# Fitting a helical minibinder to a cyanovirin-N domain

A protein surface that mixes exposed hydrophobic groups with charges poses a chemical problem: a binder must cover the former without stranding the latter away from water or a partner. The site studied here, on a cyanovirin-N domain-containing protein from Aspergillus, set tryptophans and leucines among charged side chains and accessible backbone. The binder was a helical minibinder of 77 residues.

Target sequence: MGSFHHTARNWRIKVDNGVTLFRVEVKDLHGNWVERTIRLDDHIGNTDDGSHKGCTGWFIWGGKNFTQSARDIRLEDTEWGPKLVAVMRSNDGGDRGLQGMLLGDKIENRNGELHFTGP

Starting binder sequence: QPAALSEEEWFFASDLANMSDESLRRMMRRLSLARLRSMLERMRALVRNVRLDPGDRARFQHLIRELEEAIRRREAQ

All structures and binding outcomes were computed predictions, and none was checked by experiment.

In the starting model, the binder's first helix lay along target residues 96 to 101 and, together with the fourth helix, flanked target Trp58. The loop after the first helix reached target Leu102 and Asp105, while the second helix rested on target Trp80. Each mutant was made from, and compared with, the working design, meaning the best sequence up to that point. All substitutions refer to the binder.

## 1. Ser20Thr

Carrying Ser20Thr, the binder formed a much stronger predicted interaction than the starting design did. In the loop after the first helix, serine had hydrogen-bonded to target Asp105 through both backbone and side chain. Threonine kept the backbone bond and replaced the other with packing. Its branched side chain may have steadied the loop, although contacts also shifted elsewhere, including a new salt bridge from binder Arg30 to target Glu79. This mutant became the working design.

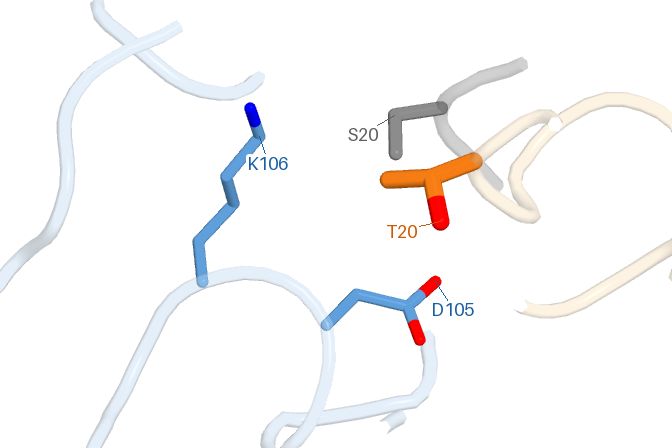
Ser20Thr is shown with the old side chain in gray, the new one in orange, and target Asp105 and Lys106 in blue. These views use one predicted model apiece and draw its polar contacts as dashes; a bond that most other predictions lack is treated as absent in the text.

## 2. Arg59Lys

The complex bearing Arg59Lys was predicted to be tighter than that of the working design. Both side chains packed against target Trp58 from the fourth helix, and both were positively charged, so the local contacts did not explain the gain. Farther away, binder Trp10 acquired a hydrogen bond to the backbone of target Gly97. Lys59 was carried forward.

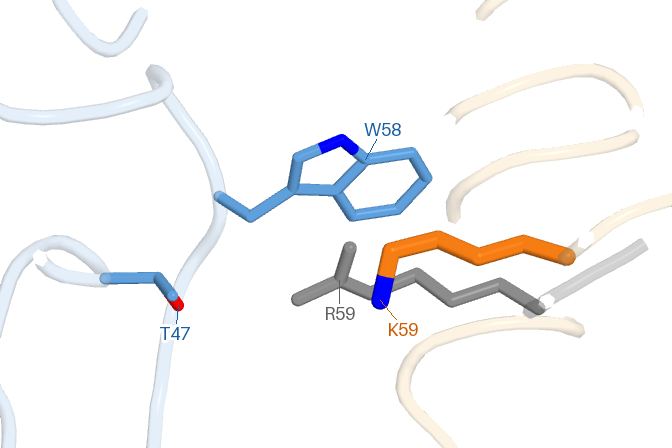
Arg59Lys is shown with target Thr47 and Trp58.

## 3. Trp10Leu+Phe11Tyr

When Trp10Leu+Phe11Tyr was introduced, predicted binding weakened greatly. On the binder's first helix, Trp10 had packed against target Trp58 and residues 96 to 98 while hydrogen-bonding to the target backbone. Binder Phe11 had covered target Val85, Leu98 and Gln99. The mutant could not be placed reliably and was set aside. Leucine lacks the indole's broad face and NH group, and tyrosine would bring a hydroxyl to a largely nonpolar patch, so either could have been responsible.

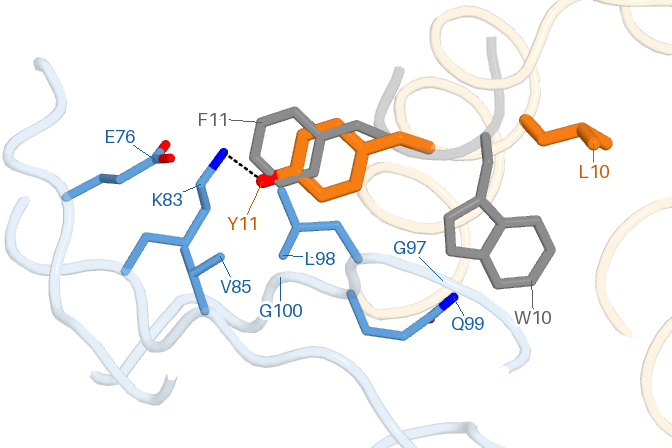
Trp10Leu+Phe11Tyr is shown with target Glu76, Lys83, Val85 and residues 97 to 100.

## 4. Met19Arg+Leu63Val

Grafting Met19Arg+Leu63Val onto the working design improved its predicted grip. In the binder's loop, Met19 had rested on target Leu102, whereas Arg19 only grazed target Trp80, Leu102 and Asp105. Position 63, in the fourth helix, made no lasting target contact in either form. Binder Phe11 gained packing against target Gly100, while binder Trp10 lost hydrogen bonds to the target backbone. A positive charge near target Asp105 may have helped, but the two effects could not be separated. Both substitutions were kept.

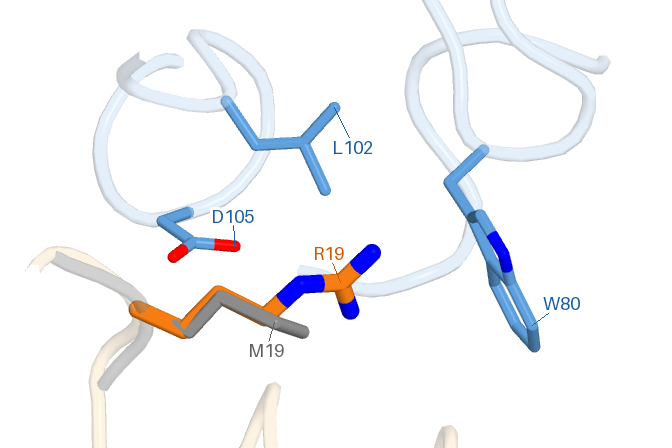
Met19Arg is shown with target Trp80, Leu102 and Asp105.

## 5. Asp15Trp

With Asp15Trp installed, the mutant was predicted to be an inferior binder. Aspartate, on the first helix, had formed a salt bridge with target Lys83. Tryptophan spread across target Thr78, Lys83 and Leu102 but offered the lysine no countercharge. The added packing apparently did not repay that loss, and Asp15 stayed.

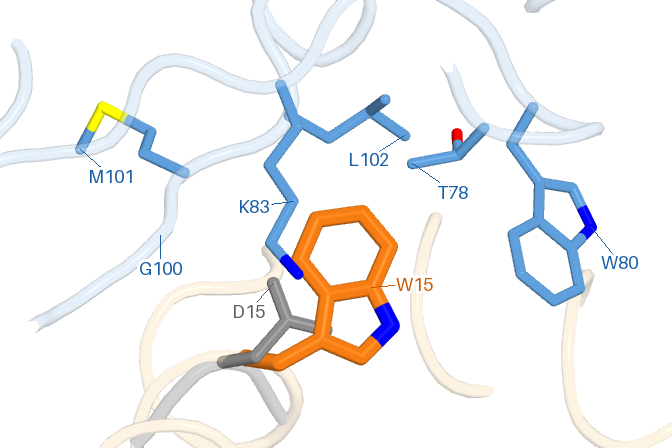
Asp15Trp is shown among target residues including Thr78, Lys83 and Leu102.

## 6. Asp56Gln

Carrying Asp56Gln, the binder formed a far weaker modelled interaction than the working design did. From the fourth helix, aspartate had packed against and hydrogen-bonded to target Trp58 while forming a salt bridge with target Arg96. Glutamine touched both and hydrogen-bonded to the arginine, but lost the charge pairing and the bond to the tryptophan. A short carboxylate seemed better suited to serving both partners and was retained.

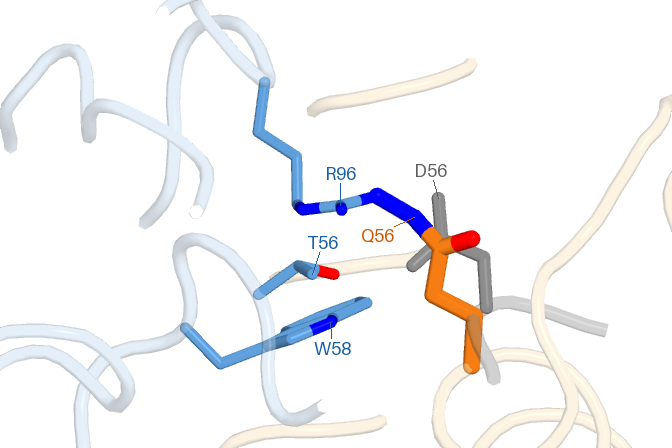
Asp56Gln is shown with target Thr56, Trp58 and Arg96.

## 7. Glu7Asp+Ser14Asp

The complex bearing Glu7Asp+Ser14Asp was expected to be much looser. In the binder's first helix, Glu7 had only brushed target Leu98, while Ser14 had sat against target Trp58. No dependable bound arrangement emerged, and the pair was dropped. A new charge at the more closely engaged position 14 was the likelier cause, though this mutant alone could not establish that.

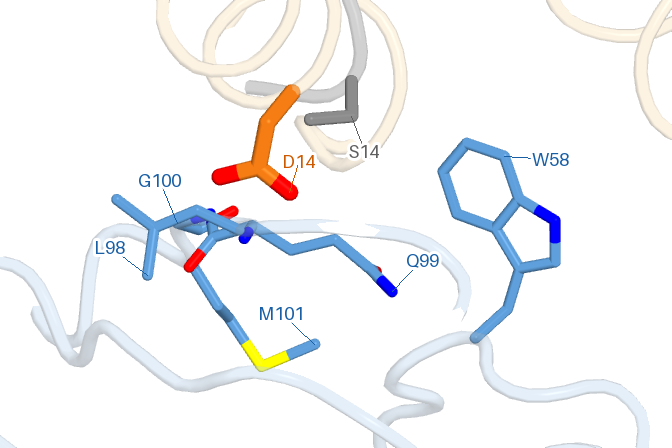
Ser14Asp, laid onto the earlier design's pose, is shown with target Trp58 and residues 98 to 101.

## 8. Asn18Gln

When Asn18Gln was introduced, computed binding fell sharply. At the end of the first helix, asparagine had packed against target Trp58 and Phe59 and hydrogen-bonded to target Gln99 and the backbone of Gly100. Glutamine kept that packing and reached target Met101, but bonded instead to the backbone of target Phe59. One extra methylene probably moved the amide out of register with its original partners. Asn18 remained.

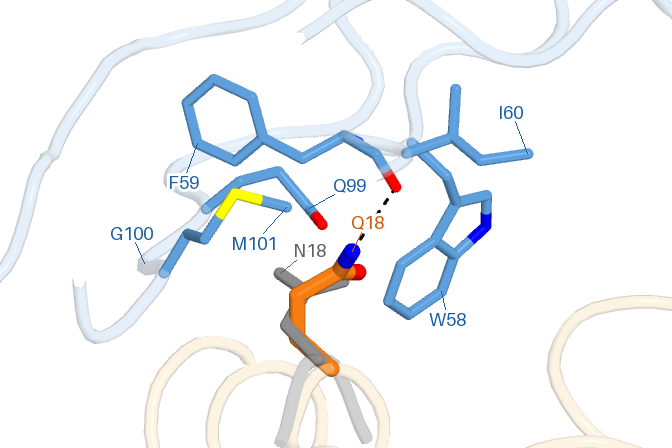
Asn18Gln is shown among target residues including Trp58, Phe59, Gln99 and Gly100.

## 9. Ser14Gln

Grafting Ser14Gln onto the working design loosened its predicted grip. Glutamine preserved serine's contact with target Trp58 and added packing and hydrogen bonds to target Gln99 and Gly100, while binder Asp15 lost its packing against target Lys83. Fitting the larger side chain may have disturbed the seating of the first helix, so richer local contacts were no guarantee of a better interface. Serine was kept.

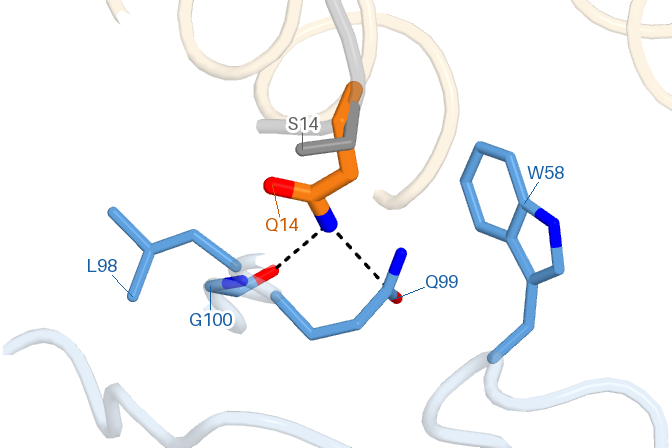
Ser14Gln is shown with target Trp58, Leu98, Gln99 and Gly100.

## 10. Thr20Gly

With Thr20Gly installed, the mutant was modelled as a far poorer binder. Threonine's backbone hydrogen bond and packing with target Asp105 dwindled to a glancing contact. Glycine has the backbone groups to make the same bond, so its loss suggested that the side chain had helped hold the loop in shape. The working design kept Thr20.

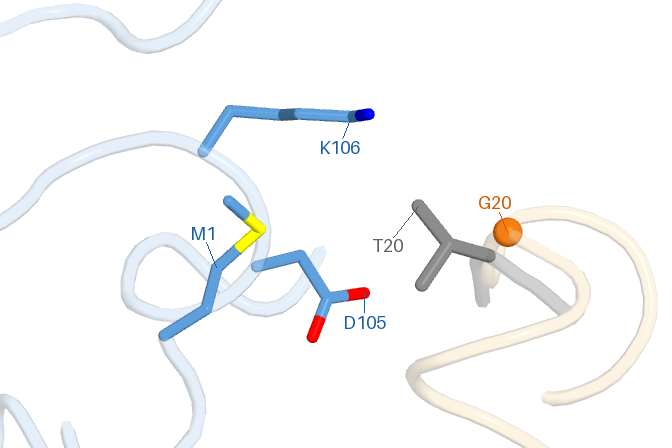
Thr20Gly is shown with target Met1, Asp105 and Lys106.

## 11. Ser14Asp

Carrying Ser14Asp alone, the binder formed a much weaker predicted interaction. Serine had fitted against target Trp58, but the aspartate mutant had no trustworthy placement and was rejected. This substitution was therefore sufficient for a loss like that of mutant 7, plausibly because it forced a carboxylate into a confined space without a countercharge.

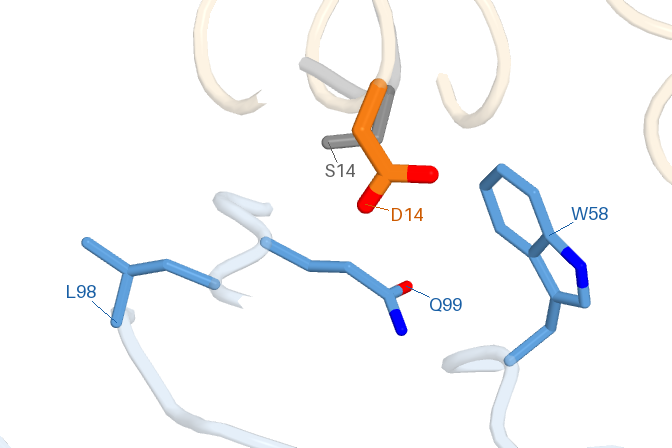
Ser14Asp, laid onto the earlier design's pose, is shown with target Trp58, Leu98 and Gln99.

## 12. Arg19Val

The complex bearing Arg19Val was predicted to be far looser. Valine packed against target Leu102 in place of arginine's light contacts with target Trp80, Leu102 and Asp105. Binder Phe11 and Arg26 also stopped packing against target Gly100 and Gly2, respectively. Arginine, which was retained, seemed to matter more than its sparse contacts implied, perhaps through its charge or because valine's branching suited this loop position poorly.

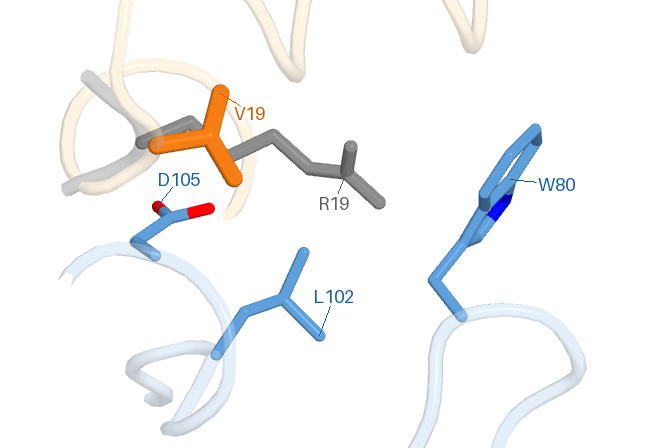
Arg19Val is shown with target Trp80, Leu102 and Asp105.

## 13. Arg19Met+Asp56Glu

When Arg19Met+Asp56Glu was introduced, modelled binding weakened greatly. Methionine returned to target Leu102, and binder Phe11 and Arg26 lost the same contacts as with valine. Glutamate kept the salt bridge to target Arg96 but not the hydrogen bond to target Trp58. Charge alone thus did not reproduce aspartate's contacts, although the weakening could not be assigned to either substitution. Neither was adopted.

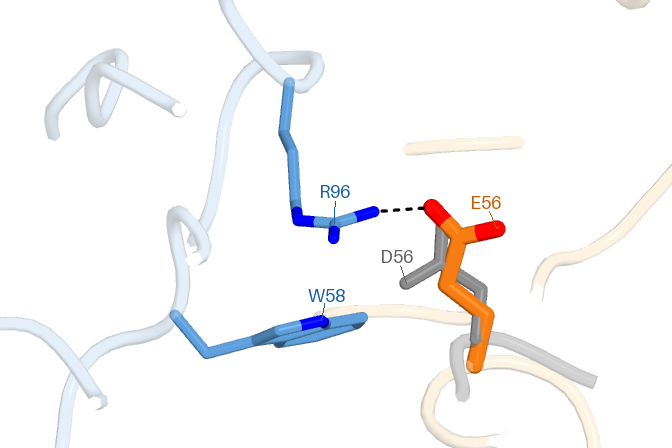
Asp56Glu is shown with target Trp58 and Arg96.

## 14. Asp56Pro

Grafting Asp56Pro onto the working design greatly loosened its computed grip. Proline still lay against target Trp58 but made neither aspartate's hydrogen bond to it nor the salt bridge to target Arg96. As with glutamine, packing appeared unable to replace those polar interactions, and proline may also have strained the fourth helix. Asp56 stayed.

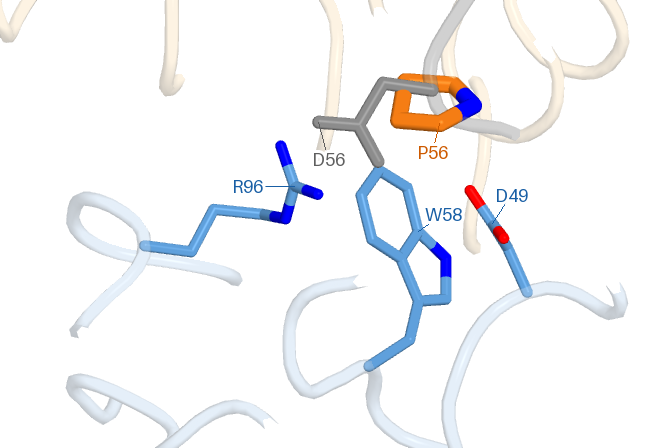
Asp56Pro is shown with target Asp49, Trp58 and Arg96.

## 15. Asp15Tyr

With Asp15Tyr installed, the mutant was expected to be a much inferior binder. Its placement was too uncertain for new contacts to be read, and it was discarded. Like tryptophan, tyrosine removed the charge that had paired with target Lys83, supporting the inference that this salt bridge mattered. Why tyrosine cost more remained unexplained.

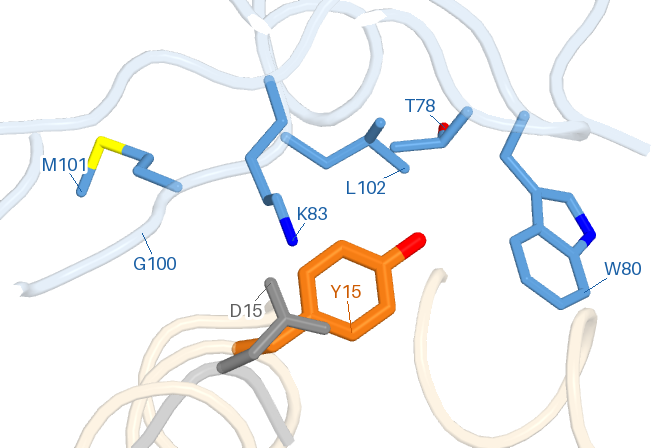
Asp15Tyr is shown among target residues including Thr78, Trp80, Lys83 and Leu102.

## 16. Glu7Ile+Asn18Met

Carrying Glu7Ile+Asn18Met, the binder formed a far weaker predicted interaction. No reliable complex was obtained, and neither substitution was kept. Binder Glu7 had scarcely reached target Leu98, whereas binder Asn18 had made hydrogen bonds to target Gln99 and Gly100 that methionine could not reproduce. The Asn18Gln result cast suspicion on position 18 without clearing position 7.

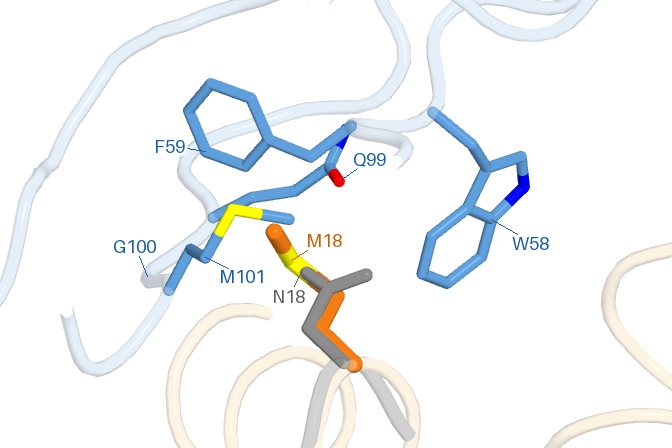
Asn18Met, laid onto the earlier design's pose, is shown with target Trp58, Phe59 and residues 99 to 101.

## 17. Asp15Tyr+Met27Arg

The complex bearing Asp15Tyr+Met27Arg was computed to be much looser. The substitutions removed the acidic partner of target Lys83 and the second-helix methionine that had rested on target Trp80. The mutant lacked a credible binding geometry and was dropped. Since Asp15Tyr alone had behaved similarly, little could be concluded about Met27Arg.

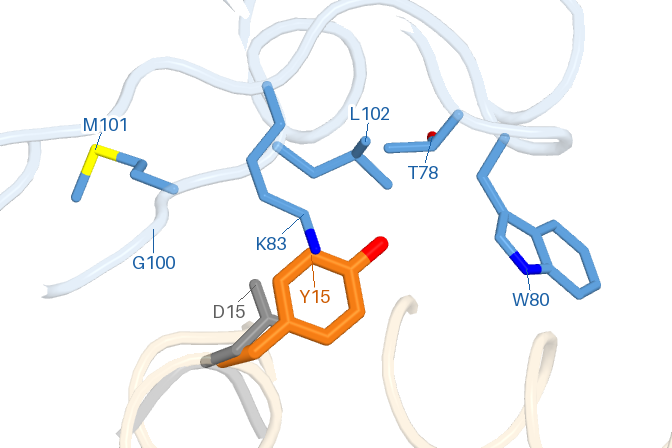
Asp15Tyr, laid onto the earlier design's pose, is shown among target residues including Trp80, Lys83 and Leu102.

## 18. Asp56Pro+Glu66Ala

When Asp56Pro+Glu66Ala was introduced, predicted binding dropped steeply. Proline again kept only the packing against target Trp58, and position 66 in the fourth helix had no persistent target contact before or after. Binder Phe11 gained contacts with target Glu76 and Lys83, but the outcome resembled that of Asp56Pro alone, which probably accounted for it. The pair was not retained.

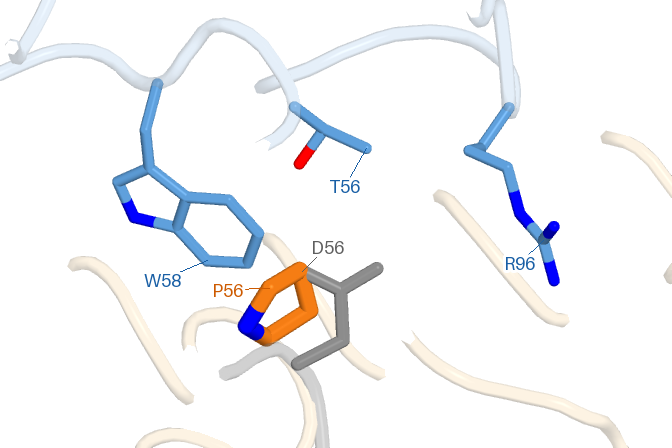
Asp56Pro is shown with target Thr56, Trp58 and Arg96.

## What the target asked of a binder

The best design overall was mutant 4, which carried Met19Arg+Ser20Thr+Arg59Lys+Leu63Val and was predicted to bind far better than the starting design, with a confidently modelled interface.

Final binder sequence: QPAALSEEEWFFASDLANRTDESLRRMMRRLSLARLRSMLERMRALVRNVRLDPGDRAKFQHVIRELEEAIRRREAQ

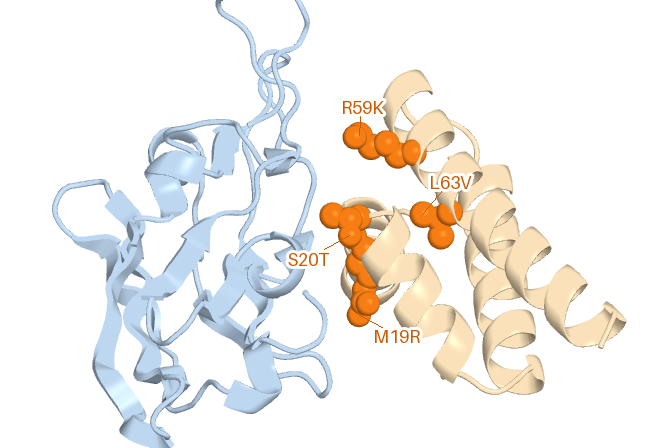
The final complex is shown with the target in pale blue, the binder in pale orange, and the side chains that differ from the start as orange spheres.

The predictions favored a binder that surrounded target Trp58, here using binder Trp10, Ser14, Ala17, Asn18, Asp56, Lys59 and Phe60. On the binder's first helix, they favored the aromatic pair Trp10 and Phe11, tested only together, a small neutral side chain at position 14, and asparagine's short amide at position 18. Aspartates at binder positions 15 and 56 answered the charges of target Lys83 and Arg96.

In the binder's loop, threonine at position 20 did best against target Asp105, and arginine was preferred to valine at position 19. Lysine was preferred to arginine at position 59. Binder Met27 and Arg30 covered target Trp80, although their importance was never isolated.

The predictions disfavored exchanging a salt bridge for aromatic bulk, adding size or negative charge at position 14, lengthening the side chains at positions 18 and 56, and placing glycine at 20 or proline at 56. At this site, polar groups of suitable reach and charge appeared to count for more than additional contact.